# Side-chain substitutions in a nanobody against an Amphi-Trp protein

The surface covered by this nanobody was a largely nonpolar patch of helix and exposed β-strand on an Amphi-Trp domain-containing protein from Chloroflexota. All structures and binding effects described here were predicted by computation, and none is an experimental finding.

Target sequence, possibly one domain of the protein: MSQNKEPQHKYFNLKSQDLKTQLQNLENYISIASKEKIEIWIDSDQETFLAIAPLKAVTAKLKCSILEVEKGIWRIKLSSY

Starting nanobody: QVQLQESGGGLVQAGGSLRLSCAASGRLSGVTALGWFRQAPGTEREFVAAITYSGGSTYYADSVKGRFTISIDKAKNTVYLQMNSLKPEDTAVYYCAAQFLRRSGEFENYWGQGTQVTVSS

Residues are numbered sequentially along each chain, without an antibody numbering scheme. At the outset, the binder's CDR3 loop lay along the target's strand from Cys64 to Ile66, while all three CDRs and part of the framework met the helical region from Ala51 to Val58. Each variant was compared with the baseline, the best design up to that point.

## L34F

The binder's Leu34, in CDR1, had no consistent contact with the target. L34F, when placed in the starting design, shifted predicted binding favorably, and the variant became the baseline. Phe34 only grazed the target's Leu55, so the larger ring may have acted indirectly, through packing within the nanobody.

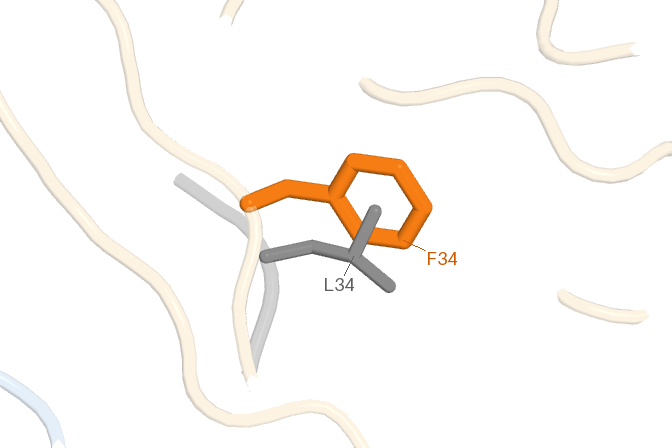
L34F, with no target residue near enough to draw; close-ups show old side chains in gray, new ones in orange and target residues in blue. Each close-up shows one of several predicted models, with close polar atoms joined by dashes; a bond that most other predictions lack is treated as absent in the text.

## A50M and F107M

Ala50 in CDR2 brushed the target's Ile52 and Leu55. Phe107 in CDR3 lay against the target's Pro54, Cys64 and Ile66, sharing a backbone hydrogen bond with Cys64. Given A50M and F107M, predicted binding dropped sharply, and the baseline was kept. No reliable docking geometry emerged. Crowding at position 50 or loss of the flat ring at 107 could have been responsible.

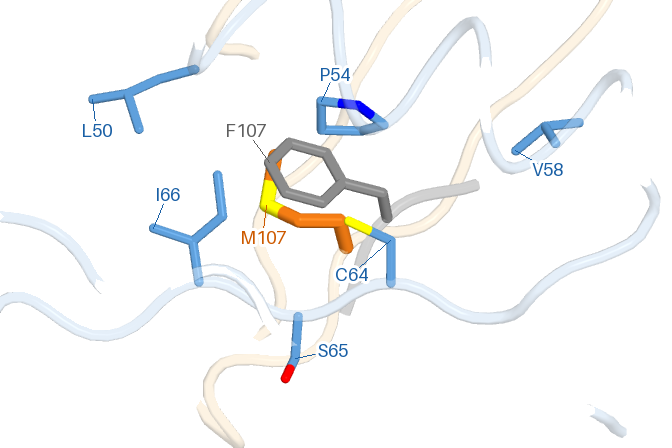
F107M near the target's Pro54, Cys64 and Ile66.

## G35Q and S57R

Gly35 in CDR1 and Ser57 in CDR2 made marginal contact with the target's Leu55 and Thr48, respectively. Under G35Q and S57R, computed affinity moved far downward, and both were discarded. The binder could not be placed with confidence. Each substitution put a long polar side chain where a very small residue had been, perhaps demanding more room than was available.

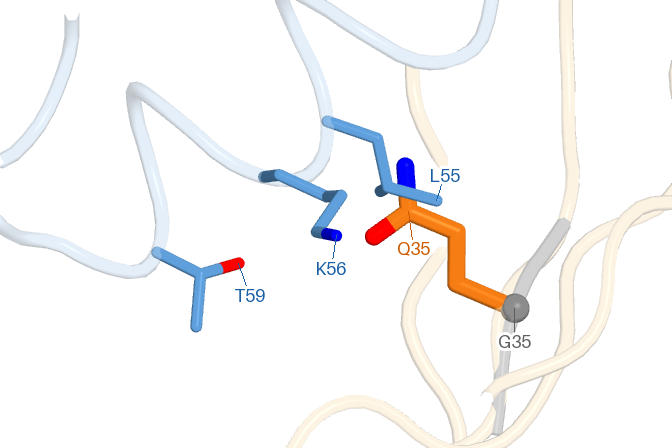
G35Q near the target's Leu55, Lys56 and Thr59, with the variant superimposed on the earlier pose.

## F34Y and G55E

Phe34 lightly touched the target's Leu55, while the binder's Gly55, in CDR2, had no regular partner. F34Y with G55E appeared to impair modelled binding severely, and the pair was dropped. Tyr34 kept the light contact. Glu55 hydrogen-bonded to the target's Thr48 but brought its negative charge close to the target's Glu47. Repulsion was a plausible cause, although the added hydroxyl at 34 may also have been costly.

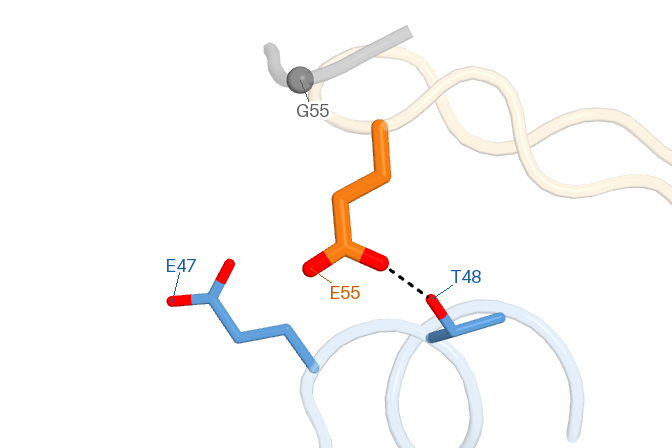
G55E beside the target's Glu47 and Thr48.

## N109A

In the baseline, Asn109 of CDR3 only skimmed the target's Leu55 and Val58. For N109A, binding was expected to fall, so asparagine stayed. Ala109 actually sat more firmly against Val58, and the contacts therefore did not explain the loss. The amide may have helped to shape the loop.

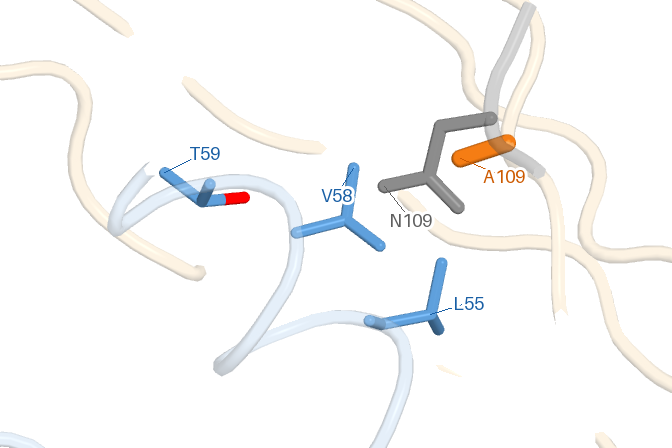
N109A near the target's Leu55, Val58 and Thr59.

## Y53W and S54R

In CDR2, Tyr53 had no lasting target contact, and Ser54 just reached the target's Glu47. Y53W and S54R, when placed in the baseline, shifted predicted binding favorably, and both were carried forward. Trp53 remained clear of the target, whereas Arg54 lay along Glu47 and formed a salt bridge with it. Charge pairing was the likeliest explanation, though a contribution from tryptophan could not be excluded.

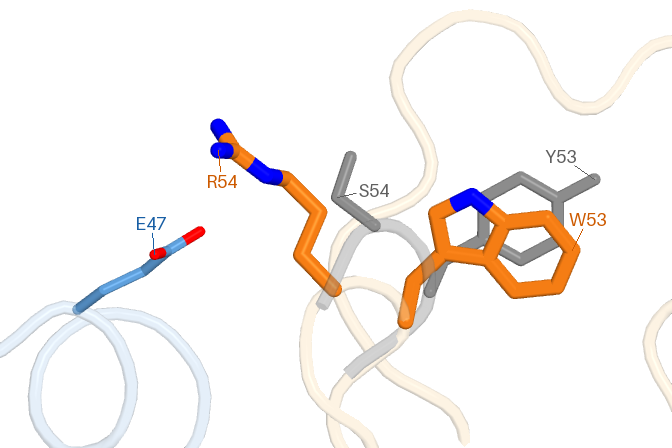
Y53W and S54R with the target's Glu47.

## Y59V and E106D

Tyr59 in CDR2 rested on the target's Leu23, Ile52 and Lys56, and Glu106 in CDR3 brushed the target's Cys64 and Ser65. Given Y59V and E106D, predicted binding dropped, and the pair was set aside. Asp106 made the same faint contacts as glutamate. Val59 retained Leu23 and Ile52 but no longer reached Lys56, suggesting that the smaller side chain gave up useful coverage.

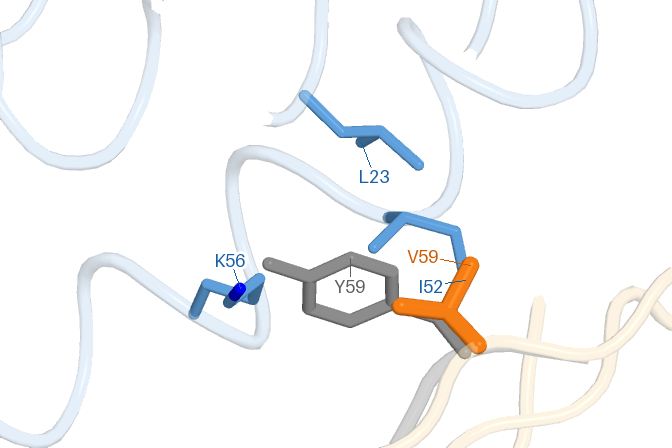
Y59V among the target's Leu23, Ile52 and Lys56.

## S57I and Q99A

The binder's Ser57 now touched and hydrogen-bonded to the target's Thr48. Gln99 in CDR3 lay on the target's Leu55 and hydrogen-bonded to the backbone there and at Ala51. Under S57I and Q99A, computed affinity moved upward, giving a new baseline.

Those hydrogen bonds disappeared, but Ile57 leaned on Thr48, and Ala99 nestled against the target's Pro54 and Leu55. In CDR1, Thr32 and Ala33 settled onto Ala51, with Thr32 hydrogen-bonding to its backbone. Meanwhile, the binder's Arg54 lost its close packing with the target's Glu47, and the binder's Tyr59 came away from Ile52. Removing the glutamine may have let the helix sit closer to CDR1, although neither substitution was tested alone.

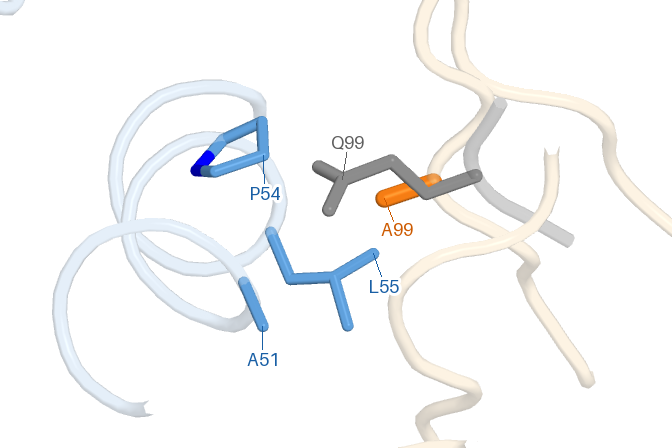
Q99A beside the target's Ala51, Pro54 and Leu55.

## Y59V and E106D alongside Ile57 and Ala99

In this background, the binder's Tyr59 contacted the target's Leu23 and Lys56, and Glu106 still skirted Cys64 and Ser65. Y59V with E106D appeared to improve modelled binding, and both entered the baseline. Asp106 changed no contacts, while Val59 traded the tyrosine's partners for the target's Ile52. Valine thus restored a hydrophobic contact that had been lost, which may explain why the same pair fared differently before. The value of a substitution can depend on its neighbors.

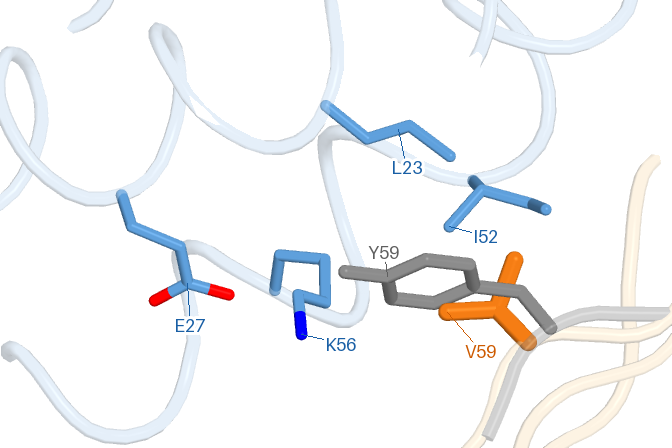
Y59V with the target's Leu23, Glu27, Ile52 and Lys56.

## T52V and L101V

Thr52 in CDR2 fitted against the target's Thr48, Ala51 and Ile52, and Leu101 in CDR3 against the target's Ile66. For T52V and L101V, binding was expected to fall steeply, and neither was retained. Both valines kept the original partners, although the binder's Asn109 lost its hold on the target's Val58. So small a change hardly explained the result; the missing threonine hydroxyl or the shorter side chain at 101 may have mattered.

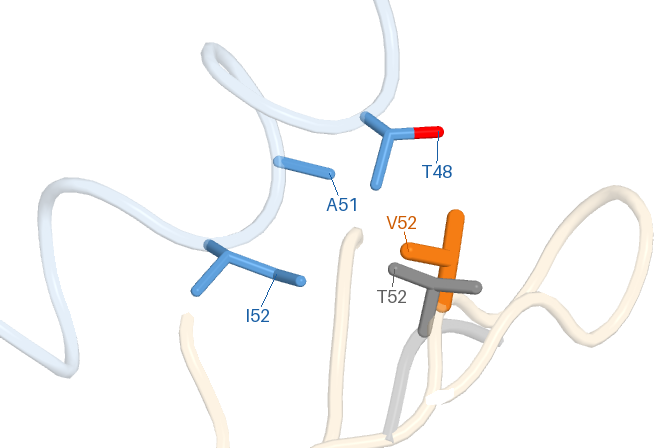
T52V against the target's Thr48, Ala51 and Ile52.

## R54K

The binder's Arg54 formed a salt bridge with the target's Glu47. R54K, when placed in the baseline, left predicted binding about where it was, and arginine was kept. Lys54 made the same bridge, suggesting that positive charge mattered more than the group carrying it.

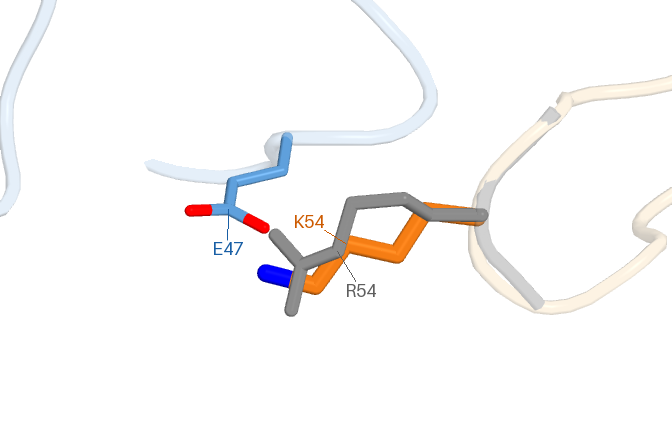
R54K opposite the target's Glu47.

## I57V and F107Y

The binder's Ile57 rested on the target's Thr48, while Phe107 covered the target's Pro54, Cys64 and Ile66. Given I57V and F107Y, predicted binding stayed roughly level, and the baseline stood. Both new residues preserved these contacts, and Tyr107 added a hydrogen bond to the backbone of the target's Leu50. That bond may have done little more than repay the cost of removing water from the hydroxyl.

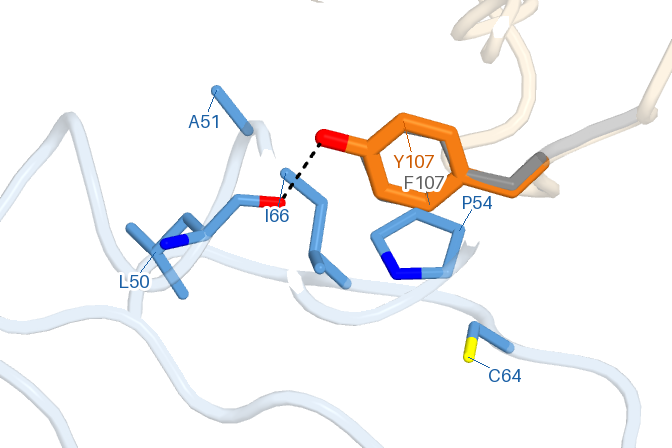
F107Y among the target's Leu50, Pro54, Cys64 and Ile66.

## L101W

The binder's Leu101 sat against the target's Ile66. Under L101W, computed affinity moved far downward, so leucine remained. Despite its size, Trp101 scarcely reached Ile66. The rigid indole probably could not occupy the space that suited leucine.

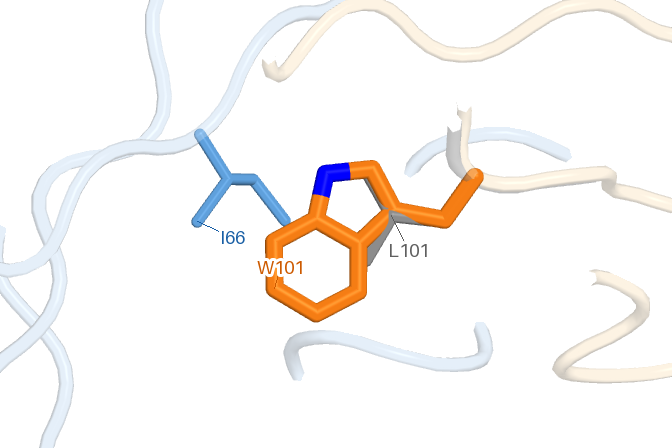
L101W beside the target's Ile66.

## L101F

The same contact between the binder's Leu101 and the target's Ile66 was next tested with a smaller ring. L101F appeared to impair modelled binding severely and was rejected. Phe101 only grazed Ile66, and the binder's Ala99 lost contact with the target's Pro54. Both aromatic results suggested that shape counted for more here than hydrophobic bulk.

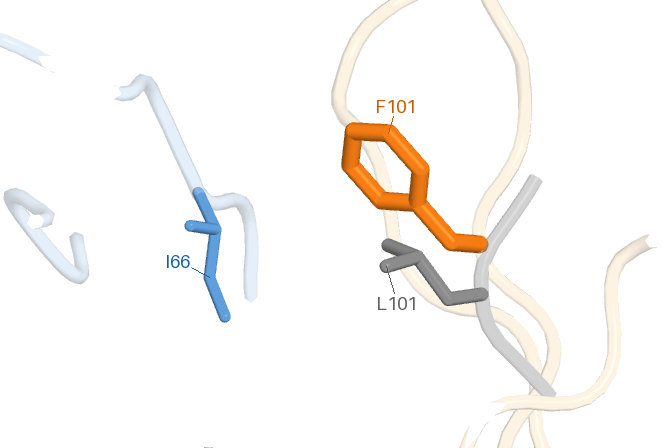
L101F beside the target's Ile66.

## V59F and F107L

The binder's Val59 touched the target's Ile52, and Phe107 bridged the target's Pro54 and the strand at Cys64 and Ile66. For V59F and F107L, binding was expected to fall steeply, and the baseline was unchanged. The nanobody docked differently, with Phe59 on the target's Glu47, Leu50, Ala51, Ile66 and Trp74, and Leu107 on its Ile52 and Lys56. The backbone bond from 107 to Cys64 was gone. Phe59 had taken over part of the surface near the strand, perhaps because that region favored an aromatic ring.

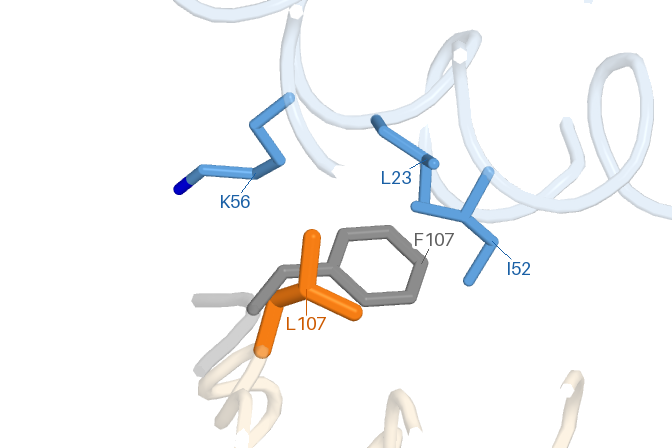
F107L near the target's Leu23, Ile52 and Lys56, with the old binder superimposed on the new pose.

## R54K and L101P

The binder's Arg54 paired with the target's Glu47, and Leu101 with the target's Ile66. R54K and L101P, when placed in the baseline, shifted predicted binding very unfavorably and were not adopted. Lys54 lay against Glu47 and kept the salt bridge, but Pro101 had no stable contact. The binder also lost Thr32's hydrogen bond to Ala51, Ala99's contact with Pro54 and Asn109's with Val58. Since R54K alone had been neutral, proline was the probable cause, perhaps by distorting CDR3.

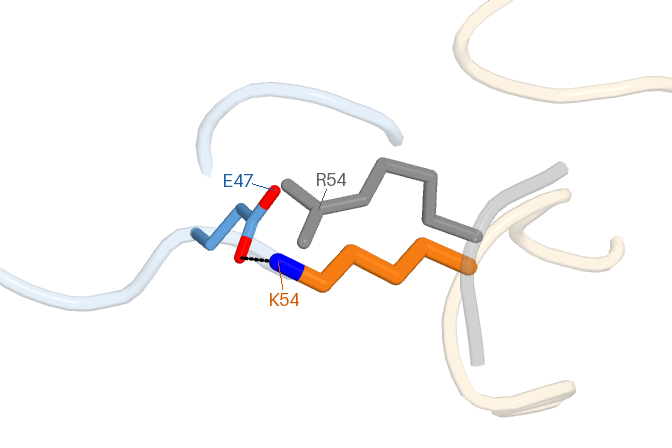
R54K with the target's Glu47.

## A97Y and N109L

Near the ends of CDR3, Ala97 brushed the target's Leu55, and Asn109 rested on the target's Val58. Given A97Y and N109L, predicted binding dropped sharply, and both were discarded. No trustworthy arrangement of the complex was found. Tyrosine may have overfilled the base of the loop, and loss of asparagine may have hurt, as it had with N109A.

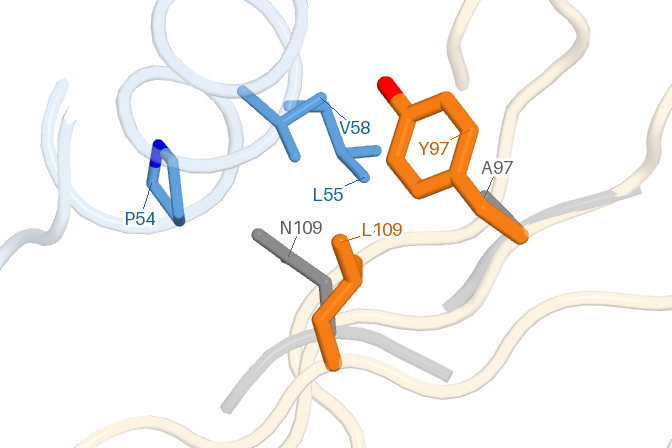
A97Y and N109L near the target's Pro54, Leu55 and Val58, with the variant superimposed on the earlier pose.

## R54F and F107Y

The binder's Arg54 supplied the salt bridge to the target's Glu47, while Phe107 lay across the target's Pro54, Cys64 and Ile66. Under R54F and F107Y, computed affinity moved downward, and the baseline was retained. Phe54 found no consistent partner. Tyr107 again hydrogen-bonded to the backbone of the target's Leu50 but slipped off Ile66. Because tyrosine had been tolerated alongside I57V, the lost salt bridge was the likelier cause.

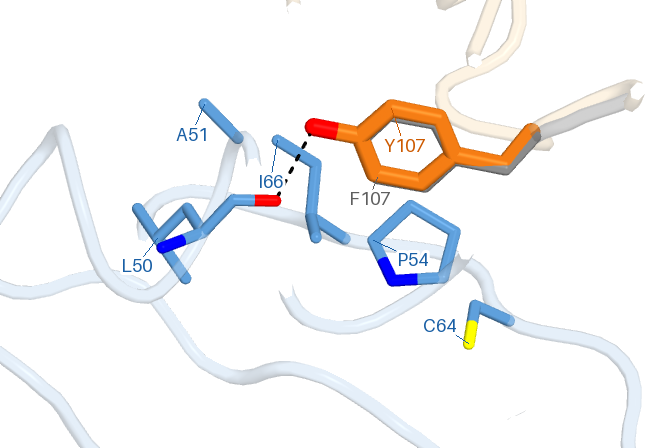
F107Y with the target's Leu50, Pro54, Cys64 and Ile66.

## F34Y and L101I

The binder's Phe34 made glancing contact with the target's Leu55, and Leu101 pressed against the target's Ile66. F34Y with L101I appeared to impair modelled binding severely, and neither was carried forward. The contacts were unchanged and offered no explanation. Either the hydroxyl at 34 or β-branching at 101 could have been at fault, since F34Y and L101V had each appeared in another poor variant.

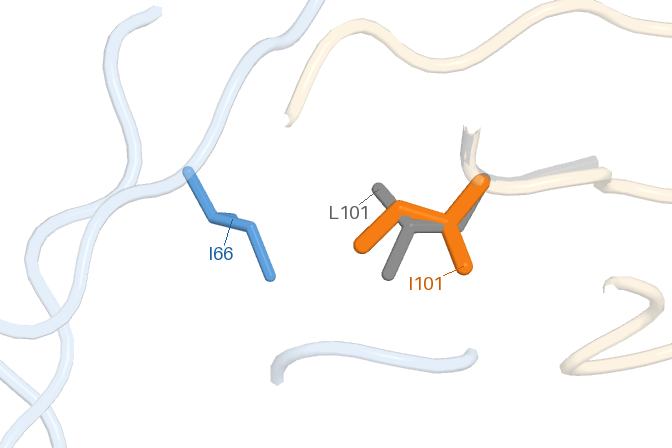
L101I beside the target's Ile66.

## The final design and the target's preferences

The best design carried L34F, Y53W, S54R, S57I, Y59V, Q99A and E106D. It had a confidently modelled interface and was predicted to bind far better than the starting nanobody.

Final sequence: QVQLQESGGGLVQAGGSLRLSCAASGRLSGVTAFGWFRQAPGTEREFVAAITWRGGITVYADSVKGRFTISIDKAKNTVYLQMNSLKPEDTAVYYCAAAFLRRSGDFENYWGQGTQVTVSS

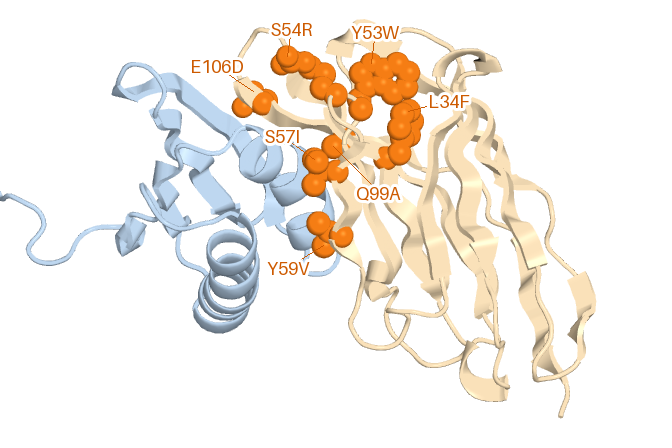
The final complex, with the target in pale blue, the binder in pale orange and side chains that differ from the start as orange spheres.

Along the target's strand, the predictions favored backbone pairing flanked by well-fitted hydrophobic side chains. The binder's Gly105 and Phe107 hydrogen-bonded to the backbones of Ile66 and Cys64, respectively. Position 107 suited phenylalanine or, in one pairing, tyrosine. Position 101 called for leucine against Ile66, as every variant that replaced it fared far worse.

Over the target's helical region, the predictions favored compact side chains. The binder's Thr32, Ala33 and Thr52 met Ala51, its Ala99 met Pro54 and Leu55, and isoleucine or valine at 57 met Thr48. Valine at 59 suited Ile52, but was favored only once Ile57 and Ala99 were present. The framework residues Phe37, Phe47 and Trp111, never varied, covered the target's Leu55, Lys56, Val58 and Thr59. Phenylalanine was preferred at binder position 34 and asparagine at 109, while the target's Glu47 was best met by arginine or lysine at 54.

The predictions argued most directly against aromatic rings at binder position 101. On the weaker evidence of paired substitutions, they also disfavored proline at 101, loss of the ring at 107, tyrosine at 34, large side chains at 35, 50 and 97, and a negative charge near the target's Glu47.